Target, UBX domain-containing protein from Rhizoctonia solani: MPGAFTTPETESIRTRFEVDSSLPMTSIQVRLADGTRLTCRMNLTHTVGDIRNFINASTPGAASRPYTIGTTFPNRTLDDPTQTVEAAGIKGSVVVQRWA

Starting minibinder: SNYSYSLVIEIIARLHDLLEEYMETRDLKILREAERIVESVVRNLPGHITNMPSFRSLRATVEALVAEVKAQ

Computed backbone of the complex, before any changes:
Amino acid sequence: MPGAFTTPETESIRTRFEVDSSLPMTSIQVRLADGTRLTCRMNLTHTVGDIRNFINASTPGAASRPYTIGTTFPNRTLDDPTQTVEAAGIKGSVVVQRWA
Amino acid sequence: SNYSYSLVIEIIARLHDLLEEYMETRDLKILREAERIVESVVRNLPGHITNMPSFRSLRATVEALVAEVKAQ
């Protein structure tokens, strides 16, 4: 029995970022390739890589299948996983996952 | 309260949806709705919202499309 129970916290971890509320925050809408939309709160110091980790945790199989994350209007691919949300200019934005 | 990033992301998402629909349908009623929302944001929200790169890019896109329509 130990460690086998699924809890609401396990489901919450799959759908949220660990944020520091004392630091600047934003909301980003992540549009998954299947059309699902997730509005996520995160710090401006979170990175494109953190968004990829969130997608991979939220989408079975995404870690093993190539995809891009990008903006629209204009179209721009976010291909540097170390770039922060602020540096990428995507705070308060929509970002889109597309299968490669 | 005085501001809400949750409200802002809803507006940004709505503008994305309208622009995607306009690109698909070229229905001028859709473009006019996008224009109305942009104008309302500029009029009613503070500069730290209206100067966000995400909003500025959408505003520029809407304005370019409106200019395109007027030039036909």
């Amino acid at each position: 029995m130990p460690g086998a129970f699924t809890t609401p916290e396990t489901e919450s971890i799959r759908t949220r970022f660990e944020v520091d509320s004392s630091l600047p925050m934003t909301s980003i809408q992540v549009r998954l390739a299947d059309g699902t939309r997730l509005t996520c709160r995160m710090n401006l110091t979170h990175t494109v890589g953190d968004i990829r980790n969130f997608i991979n945790a939220s989408t079975p199989g995404a870690a093993s299948r190539p995809y891009t994350i990008g903006t629209t209007f204009p179209n721009r691919t976010l291909d540097d996983p170390t770039q922060t949300v602020e540096a990428a200019g995507i705070k308060g934005s929509v970002v889109v996952q597309r299968w490669a | 309260s005085n501001y809400s990033y949750s409200l802002v992301i809803e507006i940004i998402a709505r503008l994305h949806d309208l622009l995607e629909e306009y690109m698909e349908t070229r229905d001028l009623k859709i473009l006019r709705e996008a224009e109305r929302i942009v104008e309302s944001v500029v009029r009613n929200l503070p500069g730290h919202i209206t100067n966000m790169p995400s909003f500025r890019s959408l505003r520029a896109t809407v304005e370019a499309l409106v200019a395109e329509v007027k030039a036909q």

All structures and binding effects here are computed rather than measured, and may be mistaken.

## Round 1

What do I9M, S54A and L58F do to the starting binder?

Prediction: They impair binding. In helix 4, A54 lacks the hydroxyl that bonded to the backbone of target G92, and binder S57 loses its bond to the backbone of target F73. In helix 1, M9 gives up target S93, while F58 keeps leucine's contact with target F73. The lost hydrogen bonds may contribute. The start remains the best design so far.

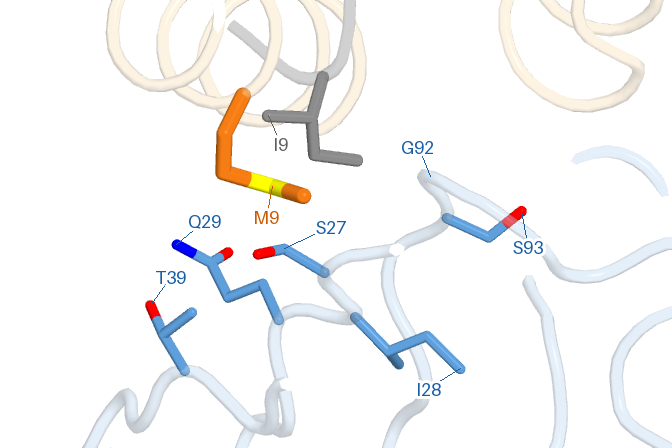
I9M near target S27, Q29 and G92, with the old side chain gray, the new one orange and target residues blue. Only one of the repeated predictions is pictured each time, with dashes for its possible hydrogen bonds; the text goes by what most predictions agree on, which may be fewer bonds.

## Round 2

How do Y5P, S6E and A13V, all in helix 1, compare with the start?

Prediction: This is expected to be a stronger binder. S6 only grazed the target, whereas acidic E6 forms a salt bridge with target R41. V13 trades a backbone hydrogen bond with target R31 for packing on target Q29, and P5, like Y5, makes little contact. The new charge pair is a plausible cause, though not isolated. All three edits carry forward.

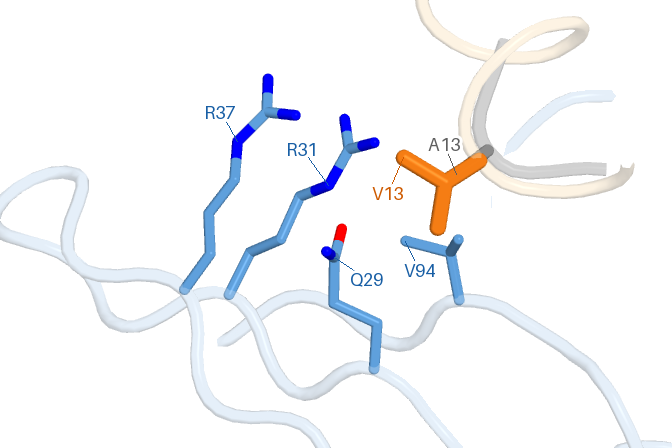
A13V beside target Q29 and R31.

## Round 3

What follows from adding H16F, P53H and T61M?

Prediction: A large loss. F16 packs against target R31, T72, F73 and V94 but cannot make histidine's hydrogen bond to T72. In helix 4, H53 loosens proline's contact with target G89, while M61 gains packing on target F73. The added hydrophobic contact apparently fails to compensate, and the edits are dropped.

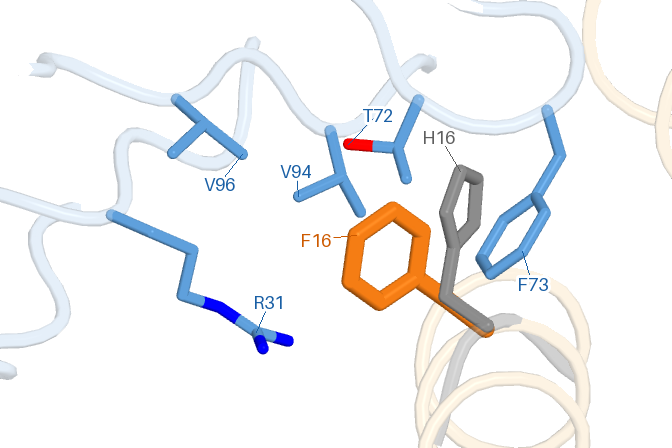
H16F among target R31, T72, F73 and V94.

## Round 4

What about H16G, P53H and S57I?

Prediction: Binding is greatly impaired, and the binder cannot be placed reliably. Glycine removes the side chain that reached target T72, F73 and V94, and may destabilize helix 1. P53H appears in both this round and round 3, so position 16 need not be the cause.

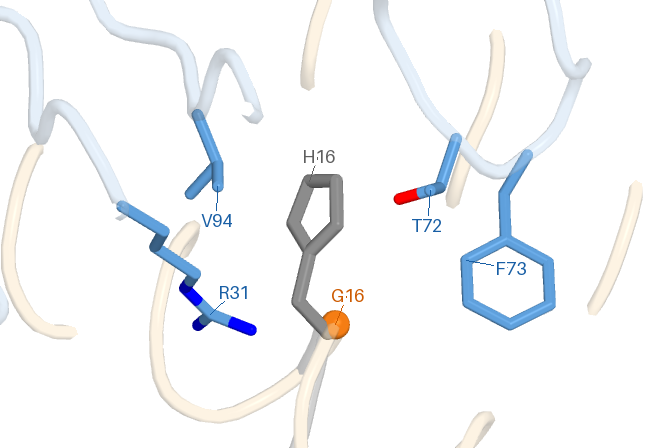
H16G overlaid on the earlier pose, near target T72, F73 and V94.

## Round 5

How does the binder fare with M52T and P53Q?

Prediction: It is expected to be a weaker binder. Loop residue M52 lay against target K91 and G92, which the shorter threonine no longer holds. Q53 still packs on target G89, so the lost reach of methionine is a reasonable explanation, although removing proline could also alter the backbone.

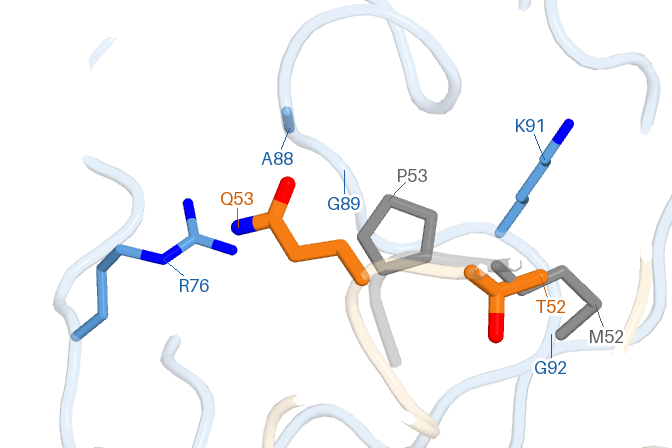
M52T and P53Q by target G89, K91 and G92.

## Round 6

What happens with P5L and I9S?

Prediction: Binding is essentially unchanged. I9 covered target S27, T39, G92 and S93, while the small serine only brushes S27 and G92. L5 remains peripheral. Binder I12 now packs on target S93, perhaps offsetting some of the lost contact. Round 2 remains the best design so far.

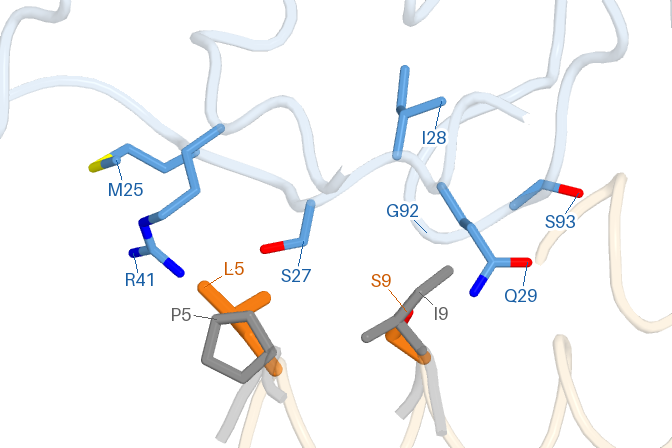
I9S and P5L near target S27, R41 and G92.

## Round 7

What is the effect of L7F, H16E and S54G?

Prediction: Neither gain nor loss. Position 7 stays off the interface. E16 keeps only histidine's contact with target V94, and G54 gives up the hydrogen bond to target G92. Neither original side chain appears essential, but the edits are not kept.

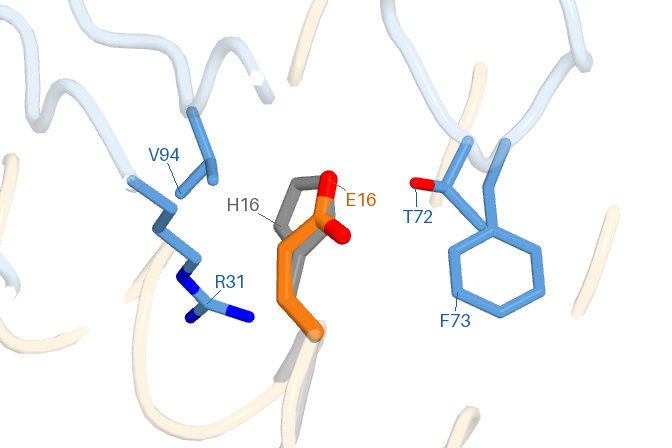
H16E near target R31, T72 and V94.

## Round 8

How do E6F and D17L change binding?

Prediction: They impair it severely. F6 loses the salt bridge to target R41. Farther along helix 1, D17 paired with both target R31 and R37, whereas L17 merely rests against R37. Hydrophobic side chains cannot balance these positive charges, which probably explains the loss, though the two edits' shares are unknown.

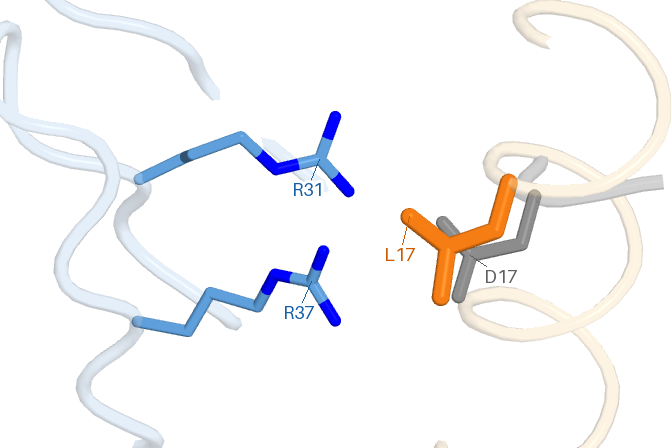
D17L facing target R31 and R37.

## Round 9

What do E6Q and L19D bring?

Prediction: A far weaker binder, with an uncertain binding mode. Glutamine keeps roughly the shape of E6 but lacks the charge that paired with target R41. L19D puts a carboxylate where helix 1 packed on the aromatic ring of target F73. Either could be costly.

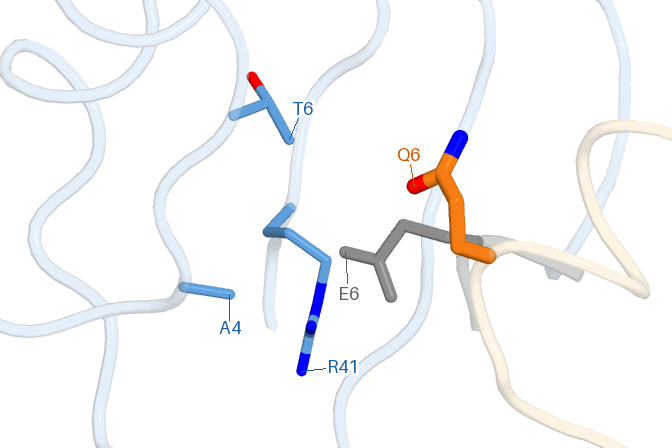
E6Q overlaid on the earlier pose, near target R41.

## Round 10

Where do P5E and H16N leave the binder?

Prediction: About level with the best design so far. E5 forms a new salt bridge with target R41. N16 retains the hydrogen bond to target T72 and the contact with V94, but leaves F73. Another acid at R41 may add little, or the edits may cancel. Neither is kept.

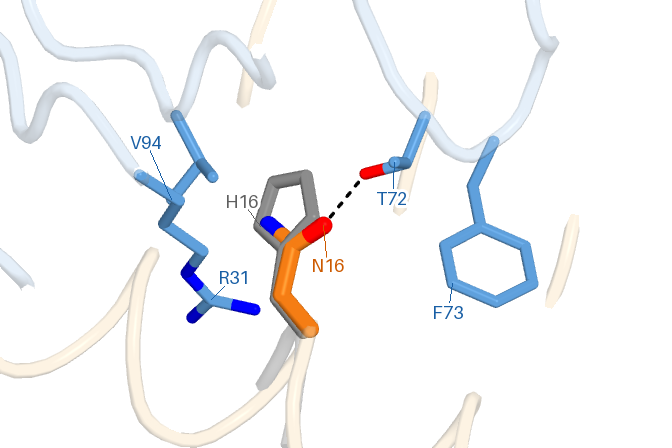
H16N near target T72, F73 and V94.

## Round 11

What results from L7E and V13A?

Prediction: No appreciable change. E7 makes no lasting target contact, and A13 swaps packing on target Q29 for its original backbone hydrogen bond with target R31. This suggests that valine was not the main source of the predicted gain in round 2. V13 stays.

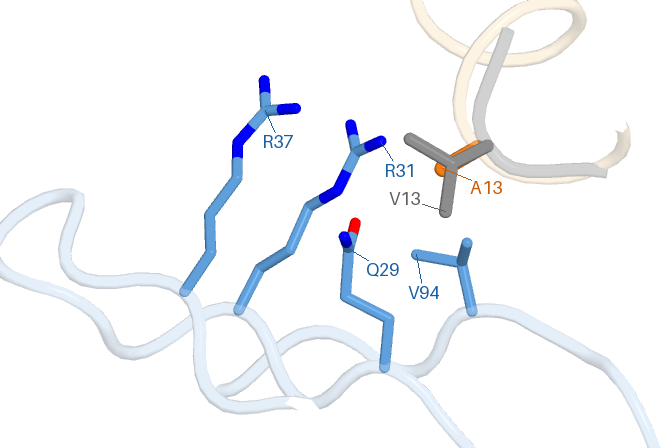
V13A beside target Q29 and R31.

## Round 12

How does the combination D17N, E20L and M52V fare?

Prediction: Binding is heavily impaired, with no dependable placement on the target. D17N and E20L remove both helix 1 charges that paired with target R31, along with the bridge to target R37. Valine also shortens the side chain that reached target K91 and G92. Leaving the arginines unpaired is a likely contributor.

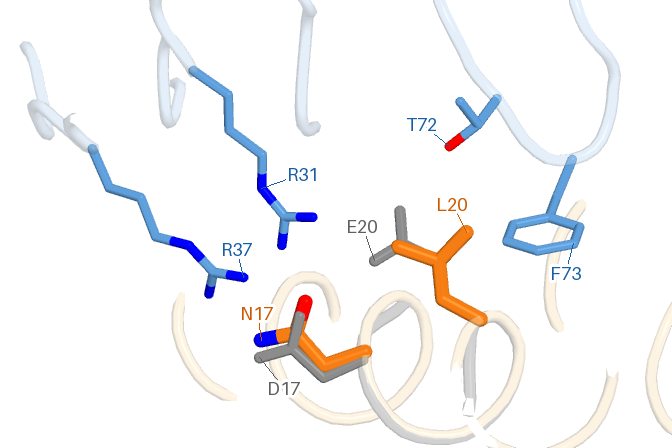
D17N and E20L overlaid on the earlier pose, near target R31, R37 and F73.

## Round 13

What is expected of D17E, L19F and M23L?

Prediction: A large loss, with the complex poorly defined. E17 keeps the charge that faced target R31 and R37 but is longer, while the other two edits reshape the helix 1 surface that met target F73. Preserving charge and hydrophobicity is not enough here, so shape may matter too.

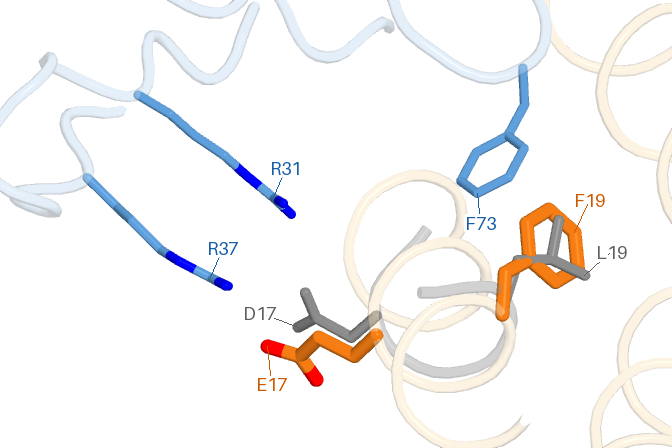
D17E and L19F overlaid on the earlier pose, near target R31, R37 and F73.

## Round 14

What do I9L and S57N do?

Prediction: They improve binding. L9 keeps target S27 and S93 but releases T39 and G92. In helix 4, N57 packs on target P74, which serine only skimmed. Its longer reach may help, but with binder H16 also leaving target F73, the contacts do not fully explain the gain. Both edits join the best design so far.

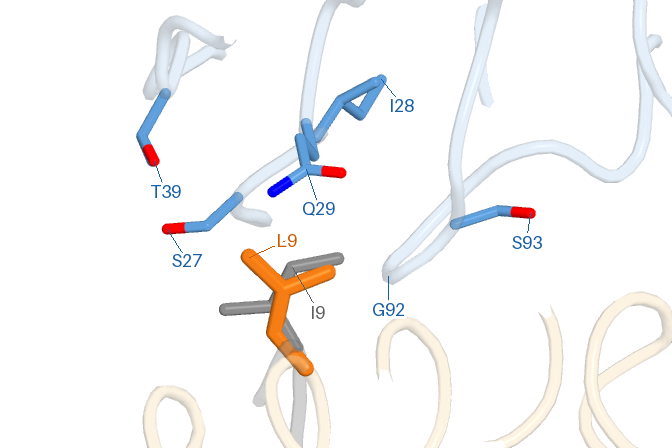
I9L near target S27, T39, G92 and S93.

## Round 15

How do L9S, V13Y and D17W compare with that design?

Prediction: The result is a much weaker binder whose position is unresolved. Serine at 9 was tolerated in round 6, which points toward the two aromatics. They may crowd target Q29 and R31, and tryptophan removes the charge that paired with target R31 and R37.

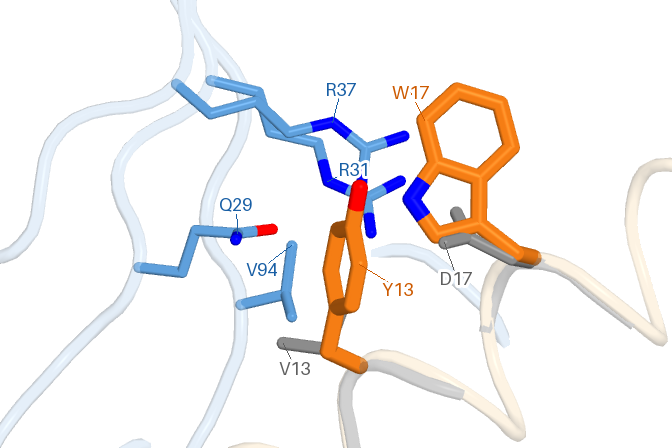
V13Y and D17W overlaid on the earlier pose, near target Q29, R31 and R37.

## Round 16

What comes of M23I and S54D?

Prediction: Binding holds steady. I23 packs on target F73 as methionine did. D54 keeps serine's contact with target S93 and adds a hydrogen bond to it. Both substitutions seem to fit, but neither carries forward.

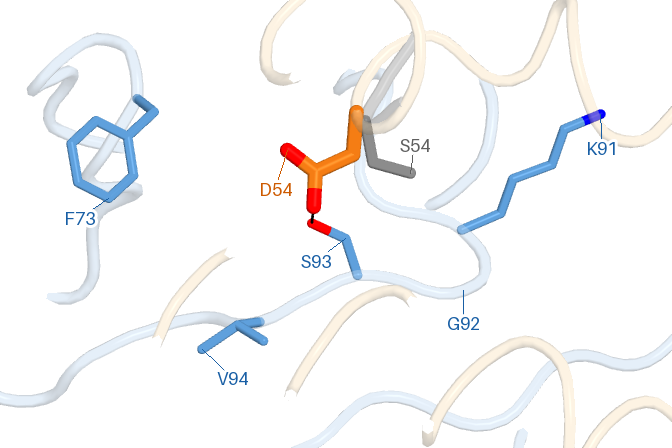
S54D beside target G92 and S93.

## Round 17

What happens with I12F and D17P?

Prediction: Binding is sharply impaired, and no trustworthy pose emerges. Proline erases the charge facing target R31 and R37 and may kink helix 1. F12 adds bulk where isoleucine lightly touched target G92 and S93, so its role cannot be excluded.

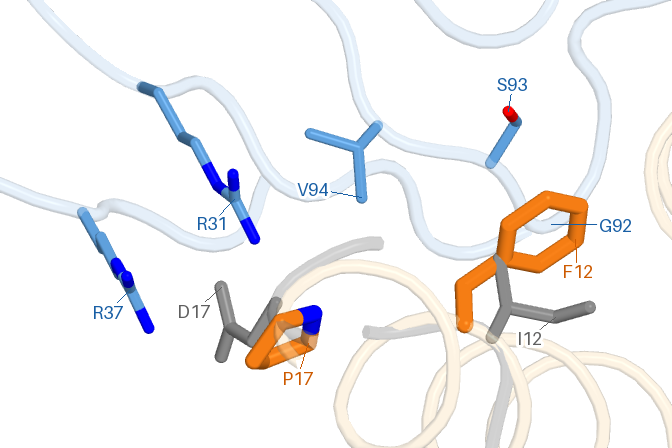
I12F and D17P overlaid on the earlier pose, near target R31, R37, G92 and S93.

## Round 18

What is the outcome of L19F and S54F?

Prediction: A large loss. F19 still meets target F73, and F54 leaves target S93 for that same ring. Binder H16 and N57 also gain contact with F73, but binder E20 and M23 lose it, and M52 loses target K91. Two extra rings may crowd the site and disturb the existing fit.

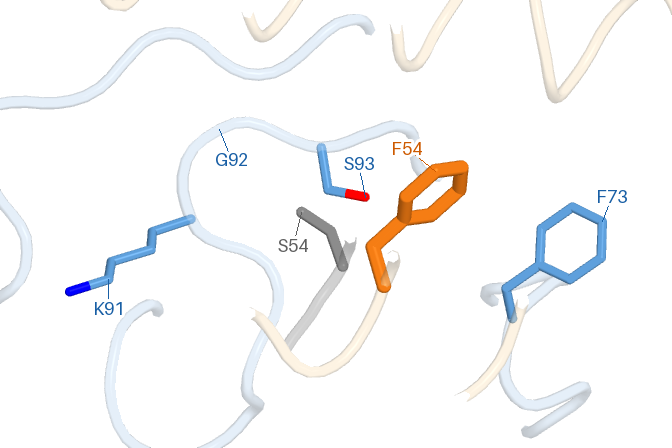
S54F near target F73 and S93.

## What the target wants

The best design overall comes from round 14 and carries Y5P, S6E, I9L, A13V and S57N: SNYSPELVLEIIVRLHDLLEEYMETRDLKILREAERIVESVVRNLPGHITNMPSFRNLRATVEALVAEVKAQ

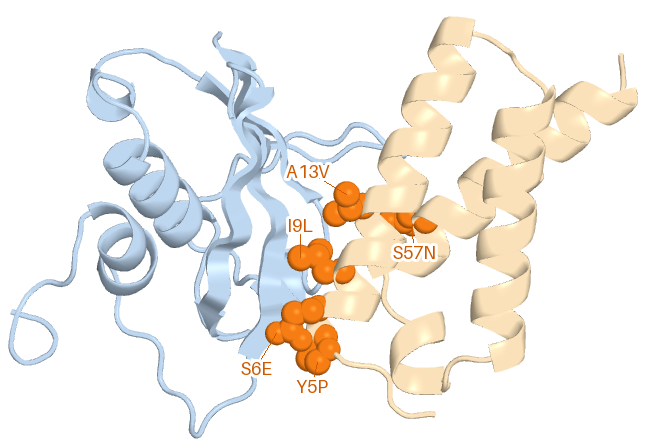
The final complex, with the target pale blue, the binder pale orange and side chains that differ from the start as orange spheres.

The predictions favor acidic side chains facing the target's arginines. Binder D17 pairs with R31 and R37, and E20 with R31. Every replacement of D17, even glutamate, comes with a large predicted loss, though always alongside other edits. E6, which bridges to target R41 on its introduction, also seems worth keeping, although that bridge is not among the final design's main contacts.

Around target F73, they favor aliphatic packing from binder L19, M23 and L58, supported by E20 and T61, with isoleucine tolerated at 23. Binder N57 adds contact with target P74, while a long M52 and P53 cover target G89, K91 and G92.

Other binder positions are more forgiving: 9 accepts leucine, isoleucine or serine, 13 alanine or valine, 16 histidine, asparagine or glutamate, and 54 serine, glycine or aspartate. As far as these combined edits can show, the things to avoid are removing the acids, shortening M52, replacing P53, putting a charge at 19, and crowding target F73 with aromatic rings.